Interviewer: What surface does this binder cover?

Designer: The site is a stretch of beta sheet and its flanking helices on the circularly permuted BMC domain of CsoS1D, a carboxysome shell protein. The structures are modeled, so every binding effect is a prediction, not a measurement.

Interviewer: The target sequence is: ELRTYVFLDSLQPQLAAYMGTVSRGFLPIPGDSCLWMEVSPGMAVHRVTDIALKASNVRLGQMIVERAFGSLALYHKDQSTVLHSGDVVLDAIGSEVRKRTKP

The 94-residue minibinder starts as: GPAWDNPLPPVTKAAAGADAAAWRRHMLRARFDGDNINFYSPAGSIVRAVLDRRTGRTRIERIRLAPDADAADAAALRRNVRNALKMFRFMMFQ

Predicted starting complex, target first:
Amino acid sequence: ELRTYVFLDSLQPQLAAYMGTVSRGFLPIPGDSCLWMEVSPGMAVHRVTDIALKASNVRLGQMIVERAFGSLALYHKDQSTVLHSGDVVLDAIGSEVRKRTKP
Amino acid sequence: GPAWDNPLPPVTKAAAGADAAAWRRHMLRARFDGDNINFYSPAGSIVRAVLDRRTGRTRIERIRLAPDADAADAAALRRNVRNALKMFRFMMFQ
């Protein structure tokens, strides 16, 4: 299930540089759009990442698996590309949320 | 004016089948403003937070709820921002 969904429309140079020091995947470029997601349980992040990477040409910056949750960061120069991958993930998760889960 | 007074433009969402309430809970937009982070909800609420770059400590400084936000919206917003700050702290201070 999705726990967090954060979109940054344009990475500031200082943030891009900092995120680059902790990325194990692609390095972000200043000005990129970034989508960070957190899902539960942690192993679900593998499925979410696979969905996101198949939906568009987003770049995987980071994928972290912890006990209760997993998180990932995706980058692309175009906002629409990042948001499309996000929308496909939301649609895949949305059927689970629609089973009477409330905000 | 500063980012607090000039919210981000709307984003297009093409999520057919996504529950609008779930979408509201899970999507935030974030903009850094100096040492602060402004978060924007789809409904128009704004949260200003601080991430202390020396210690990694975070706090919510201000919340401006959208005009039609109810208590459940406010609770979800605070929870989502705290989760996002945890993610930022984790990613930045490993």

What happens to affinity when A15N+N83L+F93M is introduced into the binder?

Designer: The starting design has no reliable placement on the target, so the old residues, two in loops and N83 in helix 2, have no assignable contacts. Predicted affinity falls. This candidate also lacks a dependable pose, leaving the drop unexplained, and the start remains the working design.

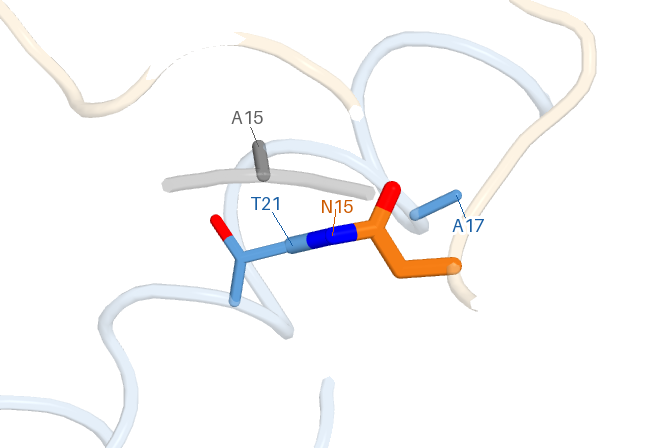
A15N near target A17 and T21, with the old binder overlaid on the new pose, the old side chain gray, the new one orange and target residues blue. In every panel, a dashed line is a polar contact in that particular model; the discussion ignores those that don't recur across predictions.

Interviewer: How would A84T+M91L, both in helix 2, change engagement with the target?

Designer: It leaves predicted engagement about unchanged. Neither version docks convincingly, and the substitutions are not kept.

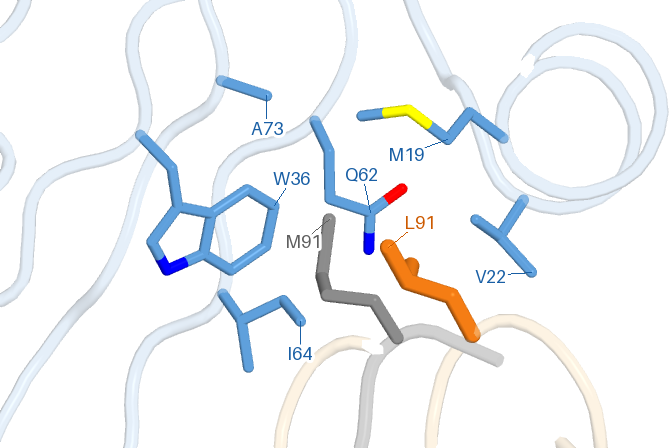
M91L among target W36, Q62 and I64.

Interviewer: Does M27H+A30V, in a loop and strand 1 respectively, bring stronger binding?

Designer: No, modeled binding roughly matches the start, which stays. There is still no trustworthy interface to interpret.

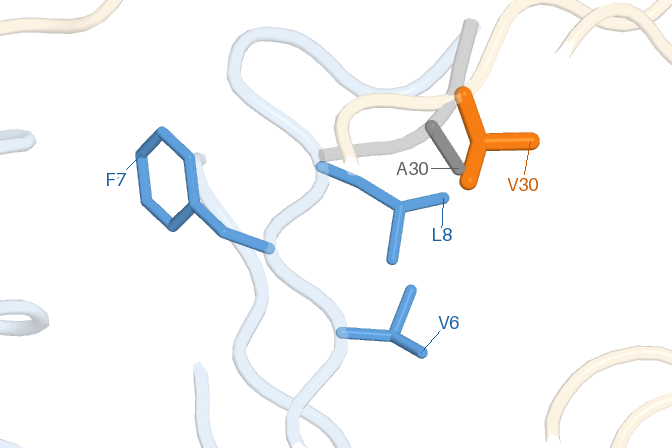
A30V beside target V6, F7 and L8.

Interviewer: What would you expect from A18D+H26F+F90W, which alters helix 1 twice and helix 2 once?

Designer: Expect roughly unchanged binding. Placement remains uncertain, and the candidate is set aside.

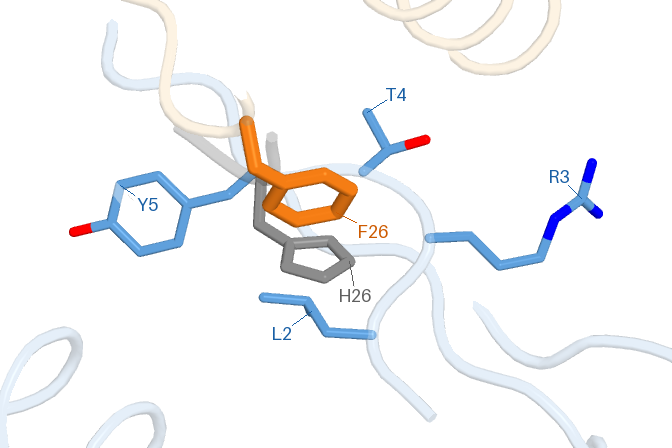
H26F near target R3, T4 and Y5.

Interviewer: What happens to affinity with A15K+G17Y, which enlarges two small loop residues?

Designer: Computed affinity holds about steady. No clear pose emerges, so the start is retained.

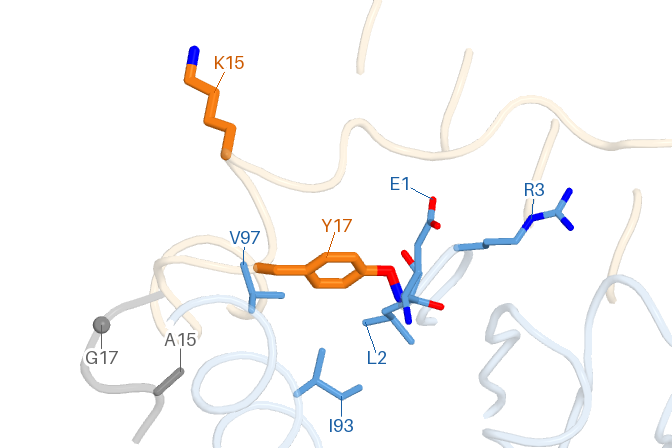
A15K+G17Y near target L2, I93 and V97, with the old binder overlaid on the new pose.

Interviewer: How would D19T+M91F+M92L, one substitution in helix 1 and two in helix 2, change engagement?

Designer: It strengthens predicted engagement and becomes the working design. A credible pose appears. Binder F91 sits against the target's sheet at W36, Q62, I64, S71, L72 and A73, while L92 meets the target's helical L15, Y18 and M19. Binder T19 only grazes another helix. Burying hydrophobic side chains between sheet and helix plausibly anchors the binder, though no substitution is tested alone.

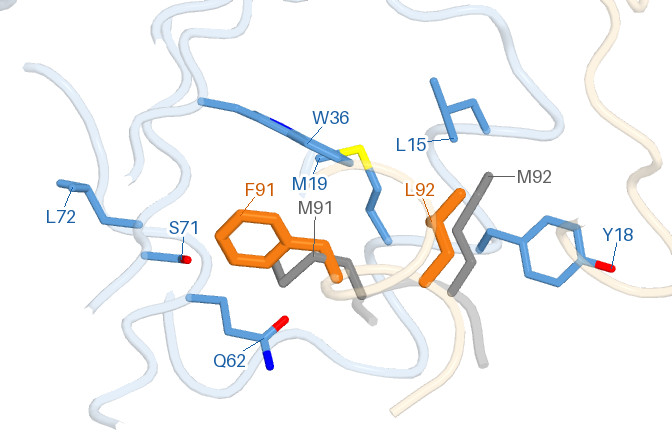
M91F+M92L against target Y18, M19, W36 and Q62.

Interviewer: Binder D70, in a loop, has no lasting contact, while F90 in helix 2 rests on target I64 and E66. Does D70T+F90R bring stronger binding?

Designer: Yes, stronger binding is predicted, and both carry forward. R90 forms a salt bridge with target E38 and lies against F69. Binder Q94 gains hydrogen bonds to target Q62 and the V22 backbone, while L92 leaves target L15. A positive charge may suit this acidic patch, but D70T could also contribute.

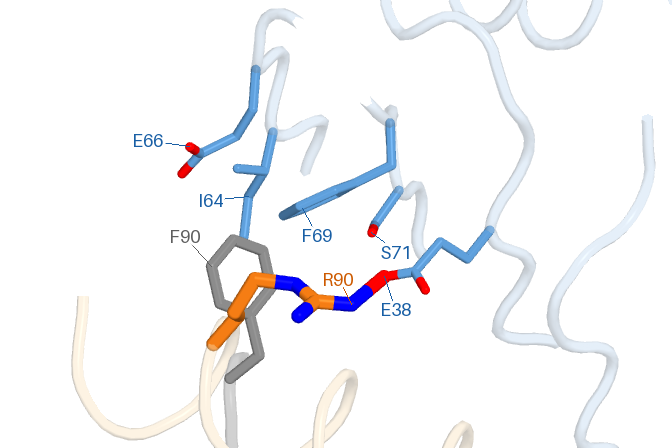
F90R near target E38, E66 and F69.

Interviewer: Binder T19 brushes target D91, G94 and R98, and T58 in strand 4 has no stable partner. What would you expect from T19D+T58S?

Designer: Expect weaker binding, probably, so the working design stays. D19 makes a salt bridge with target R98 but also sits close to the negative D91, and repulsion may cancel the benefit. Binder M87 also loses contact with target M37 and E38.

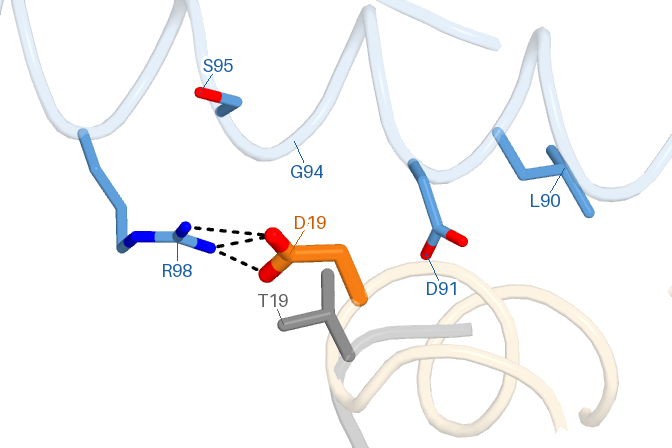
T19D beside target D91, G94 and R98.

Interviewer: T19D+M27R changes that same threonine and a loop methionine resting on target Y5. What happens to affinity?

Designer: Predicted affinity falls, and the pair is dropped. R27 keeps Y5, reaches target L90 and forms a salt bridge with D87. D19 touches target G94 and V97 without pairing its charge. Meanwhile, binder L92 loses its packing and hydrogen bond with target Y18, which may cost more than the new contacts repay.

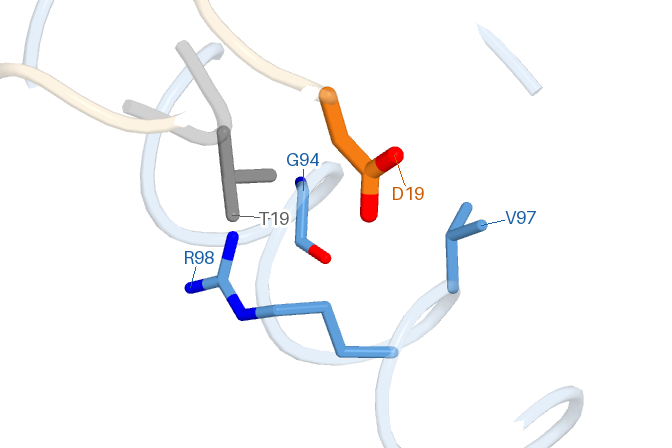
T19D near target G94, V97 and R98, with the old binder overlaid on the new pose.

Interviewer: In binder strand 1, R29 lies on target F7, while F32 touches L8 and L15 and makes a backbone hydrogen bond to Q12. How would R29L+F32Q change engagement?

Designer: It greatly weakens modeled engagement, so neither is kept. L29 contacts target F7, L8 and D9. Q32 retains Q12 and L15 but loses L8, and binder M87 and F88 come away from target V6. A polar amide probably covers this leucine patch less well than a phenyl ring, though removing a positive charge near target D9 may matter too.

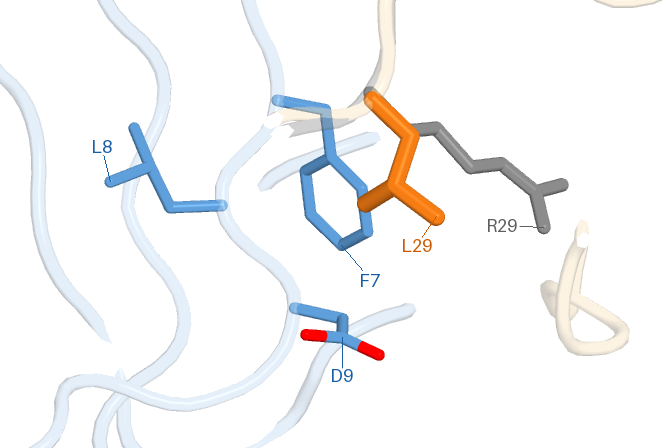
R29L beside target F7, L8 and D9.

Interviewer: F32Y+Q94Y alters that phenylalanine and the terminal glutamine bonded to target V22 and Q62. Does it bring stronger binding?

Designer: No, predicted binding weakens, and the working design stands. The pose shifts, with Y32 touching target Q12, Q14 and L15 but no longer L8. Y94 trades both hydrogen bonds for contact with target I64. Either those lost bonds or the added hydroxyl at the leucine patch could be responsible.

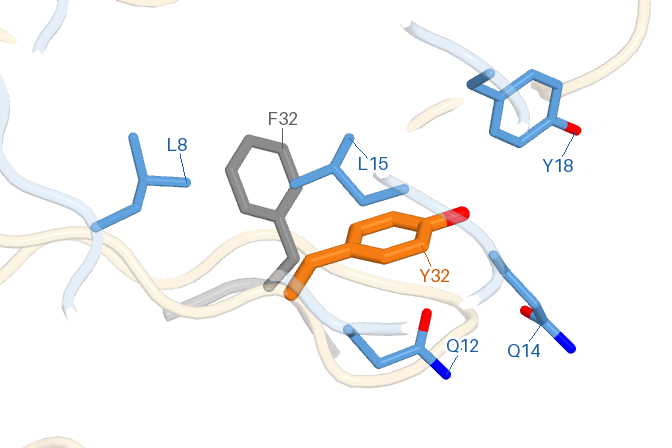
F32Y near target L8, Q12, Q14 and L15.

Interviewer: Binder W23 in helix 1 covers target L2, L90, I93 and G94, and F91 occupies the pocket around target W36. What would you expect from W23Y+F91M?

Designer: Expect stronger binding, and this becomes the working design. Y23 keeps only L90 and G94, while binder A20 gains contact with target L90. M91 preserves the pocket contacts and adds a backbone hydrogen bond to target Q62. Flexible methionine may fit more comfortably than a rigid ring, although the two effects are not separated.

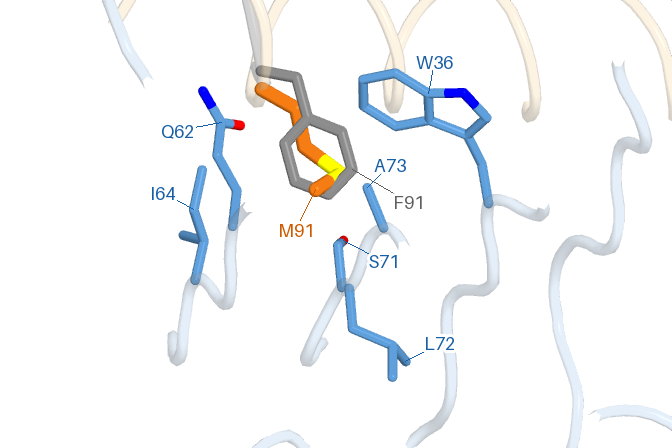
F91M among target W36, Q62, I64 and A73.

Interviewer: Binder A20 in helix 1 meets target D87, L90 and D91, and D33 in strand 1 skims Q12. M87 in helix 2 lies across target T4, V6, W36, M37 and E38. What happens to affinity with A20K+D33S+M87H?

Designer: Computed affinity falls sharply, and the candidate is discarded. H87 hydrogen-bonds to target E38 and S71 but gives up the hydrophobic V6 and W36. K20 now touches target V97, S33 has no lasting contact, and binder R24 loses its salt bridge to target D87. Lost packing on the sheet and a bulky lysine displacing helix 1 are both plausible causes.

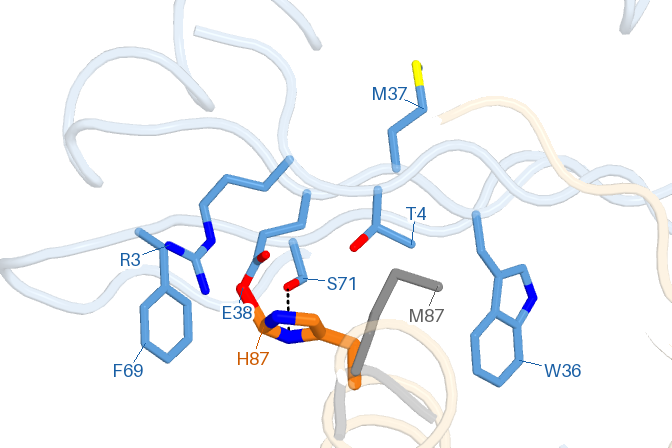
M87H near target W36, E38, F69 and S71.

Interviewer: Binder Y23 touches target L90 and G94. In helix 2, K86 has no regular partner and R90 pairs with target E38. How would Y23W+K86R+R90W change engagement?

Designer: It leaves predicted engagement essentially unchanged, so nothing is adopted. W23 regains target L2 and I93, R86 takes over the E38 salt bridge, and W90 lies on target I64 and E66, hydrogen-bonding to the latter. This suggests that the positive charge can come from either turn of the helix.

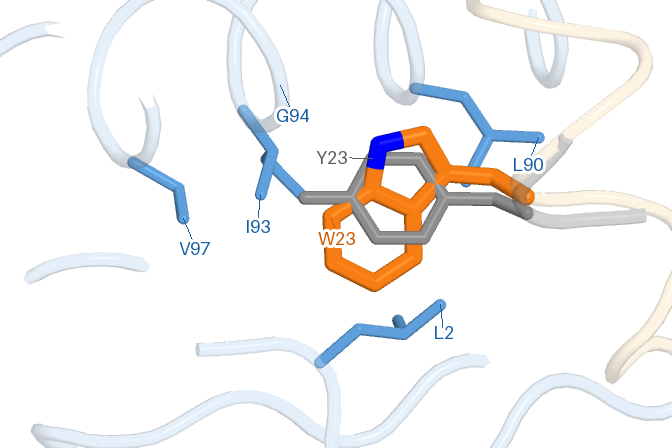
Y23W beside target L2, L90, I93 and G94.

Interviewer: Binder S41 in strand 2 makes no consistent contact, and M91 fills the target's W36 pocket. Does S41D+M91F bring stronger binding?

Designer: No, modeled binding weakens, and both are rejected. F91 touches the same pocket residues but lacks the backbone bond to target Q62, and binder A20 leaves target L90. That mirrors the earlier exchange and supports methionine here, though S41D might carry its own cost.

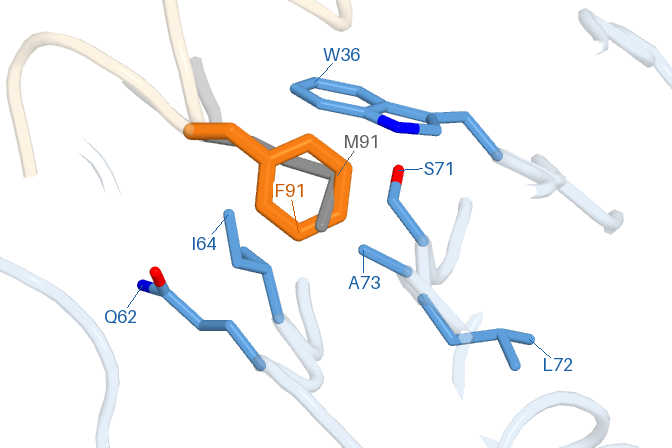
M91F among target W36, Q62, I64 and A73.

Interviewer: Binder R24 in helix 1 pairs with target D87, R29 lies on F7 and pairs with D9, and F32 covers the leucine patch. What would you expect from R24K+R29K+F32T?

Designer: Expect much weaker binding, so the working design is retained. No reliable pose remains from which to read contacts. Lysine preserves charge but not arginine's hydrogen-bonding geometry, and threonine is much smaller than phenylalanine, so any of these could contribute.

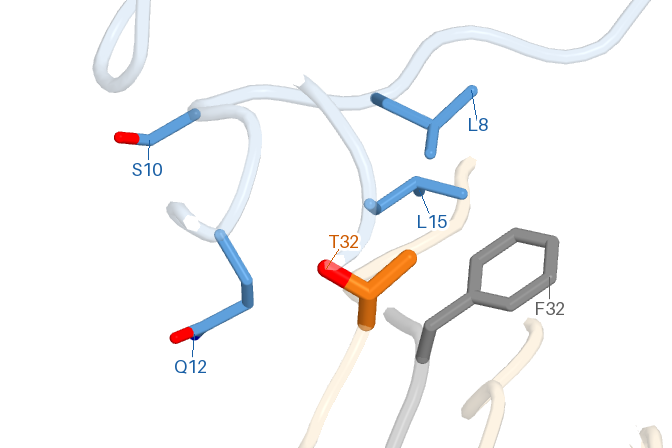
F32T near target L8, Q12 and L15.

Interviewer: In the binder's loops, A16 grazes target D87 and M27 rests on Y5, while helical T19 touches target G94 and hydrogen-bonds to R98. What happens to affinity with A16D+T19D+M27S?

Designer: Predicted affinity probably falls, and these are left out. D19 forms a salt bridge with target R98 and S27 still touches Y5, but D16 brings negative charge close to target D87. Binder A20 loses its bond to target D91, and Y23 leaves L90. Repulsion may be loosening helix 1 from this acidic face.

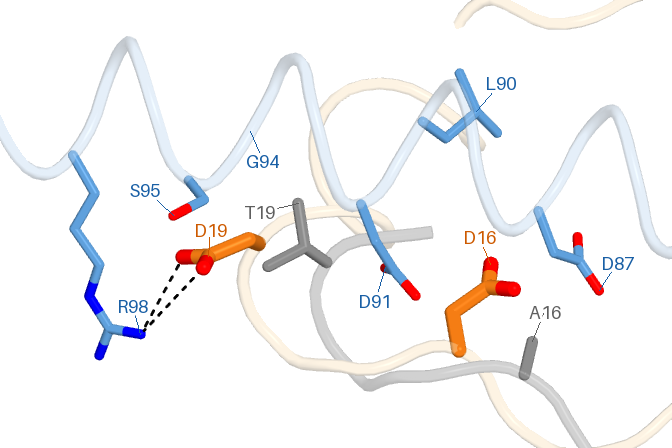
A16D+T19D near target D87, D91 and R98.

Interviewer: Which design comes out best overall?

Designer: The one reached with W23Y+F91M. It differs from the start by D19T+W23Y+D70T+F90R+M92L, with position 91 back at methionine. Its predicted binding is far better than the start's, with moderate confidence in the interface.

Its sequence is: GPAWDNPLPPVTKAAAGATAAAYRRHMLRARFDGDNINFYSPAGSIVRAVLDRRTGRTRIERIRLAPDATAADAAALRRNVRNALKMFRRMLFQ

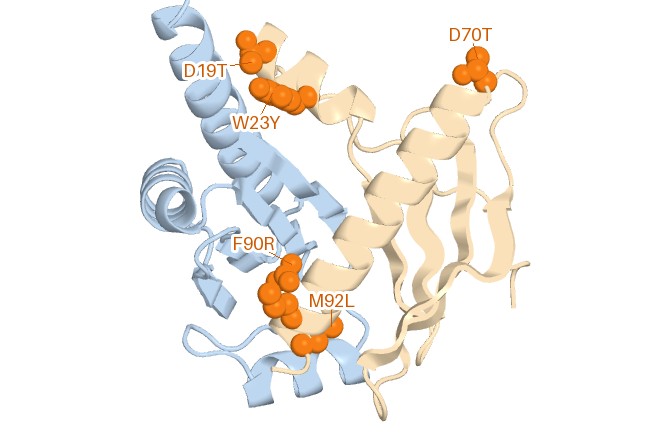
The whole final complex, with the target pale blue, the binder pale orange and side chains that differ from the start as orange spheres.

Interviewer: What does this target want from a binder?

Designer: The predictions favor three cooperating regions, although grouped substitutions make individual preferences tentative. In helix 2, they favor hydrophobic M87, F88, M91 and L92 around target V6, W36 and Y18, with an arginine close enough to reach target E38.

Along strand 1, binder L28 and A30 pair backbone to backbone with the target strand carrying Y5 and F7. The favored side chains there are R29 and R31 beside target D9, and a nonpolar ring, F32, on target L8 and L15.

In helix 1, they favor neutral T19, small A20 and an aromatic residue at 23 against the target helix, with R24 meeting target D87.

They disfavor candidates that put acids near target D87 and D91, or more polar residues at binder positions 32 and 87. An extra salt bridge does not ensure better predicted binding when packing is lost elsewhere.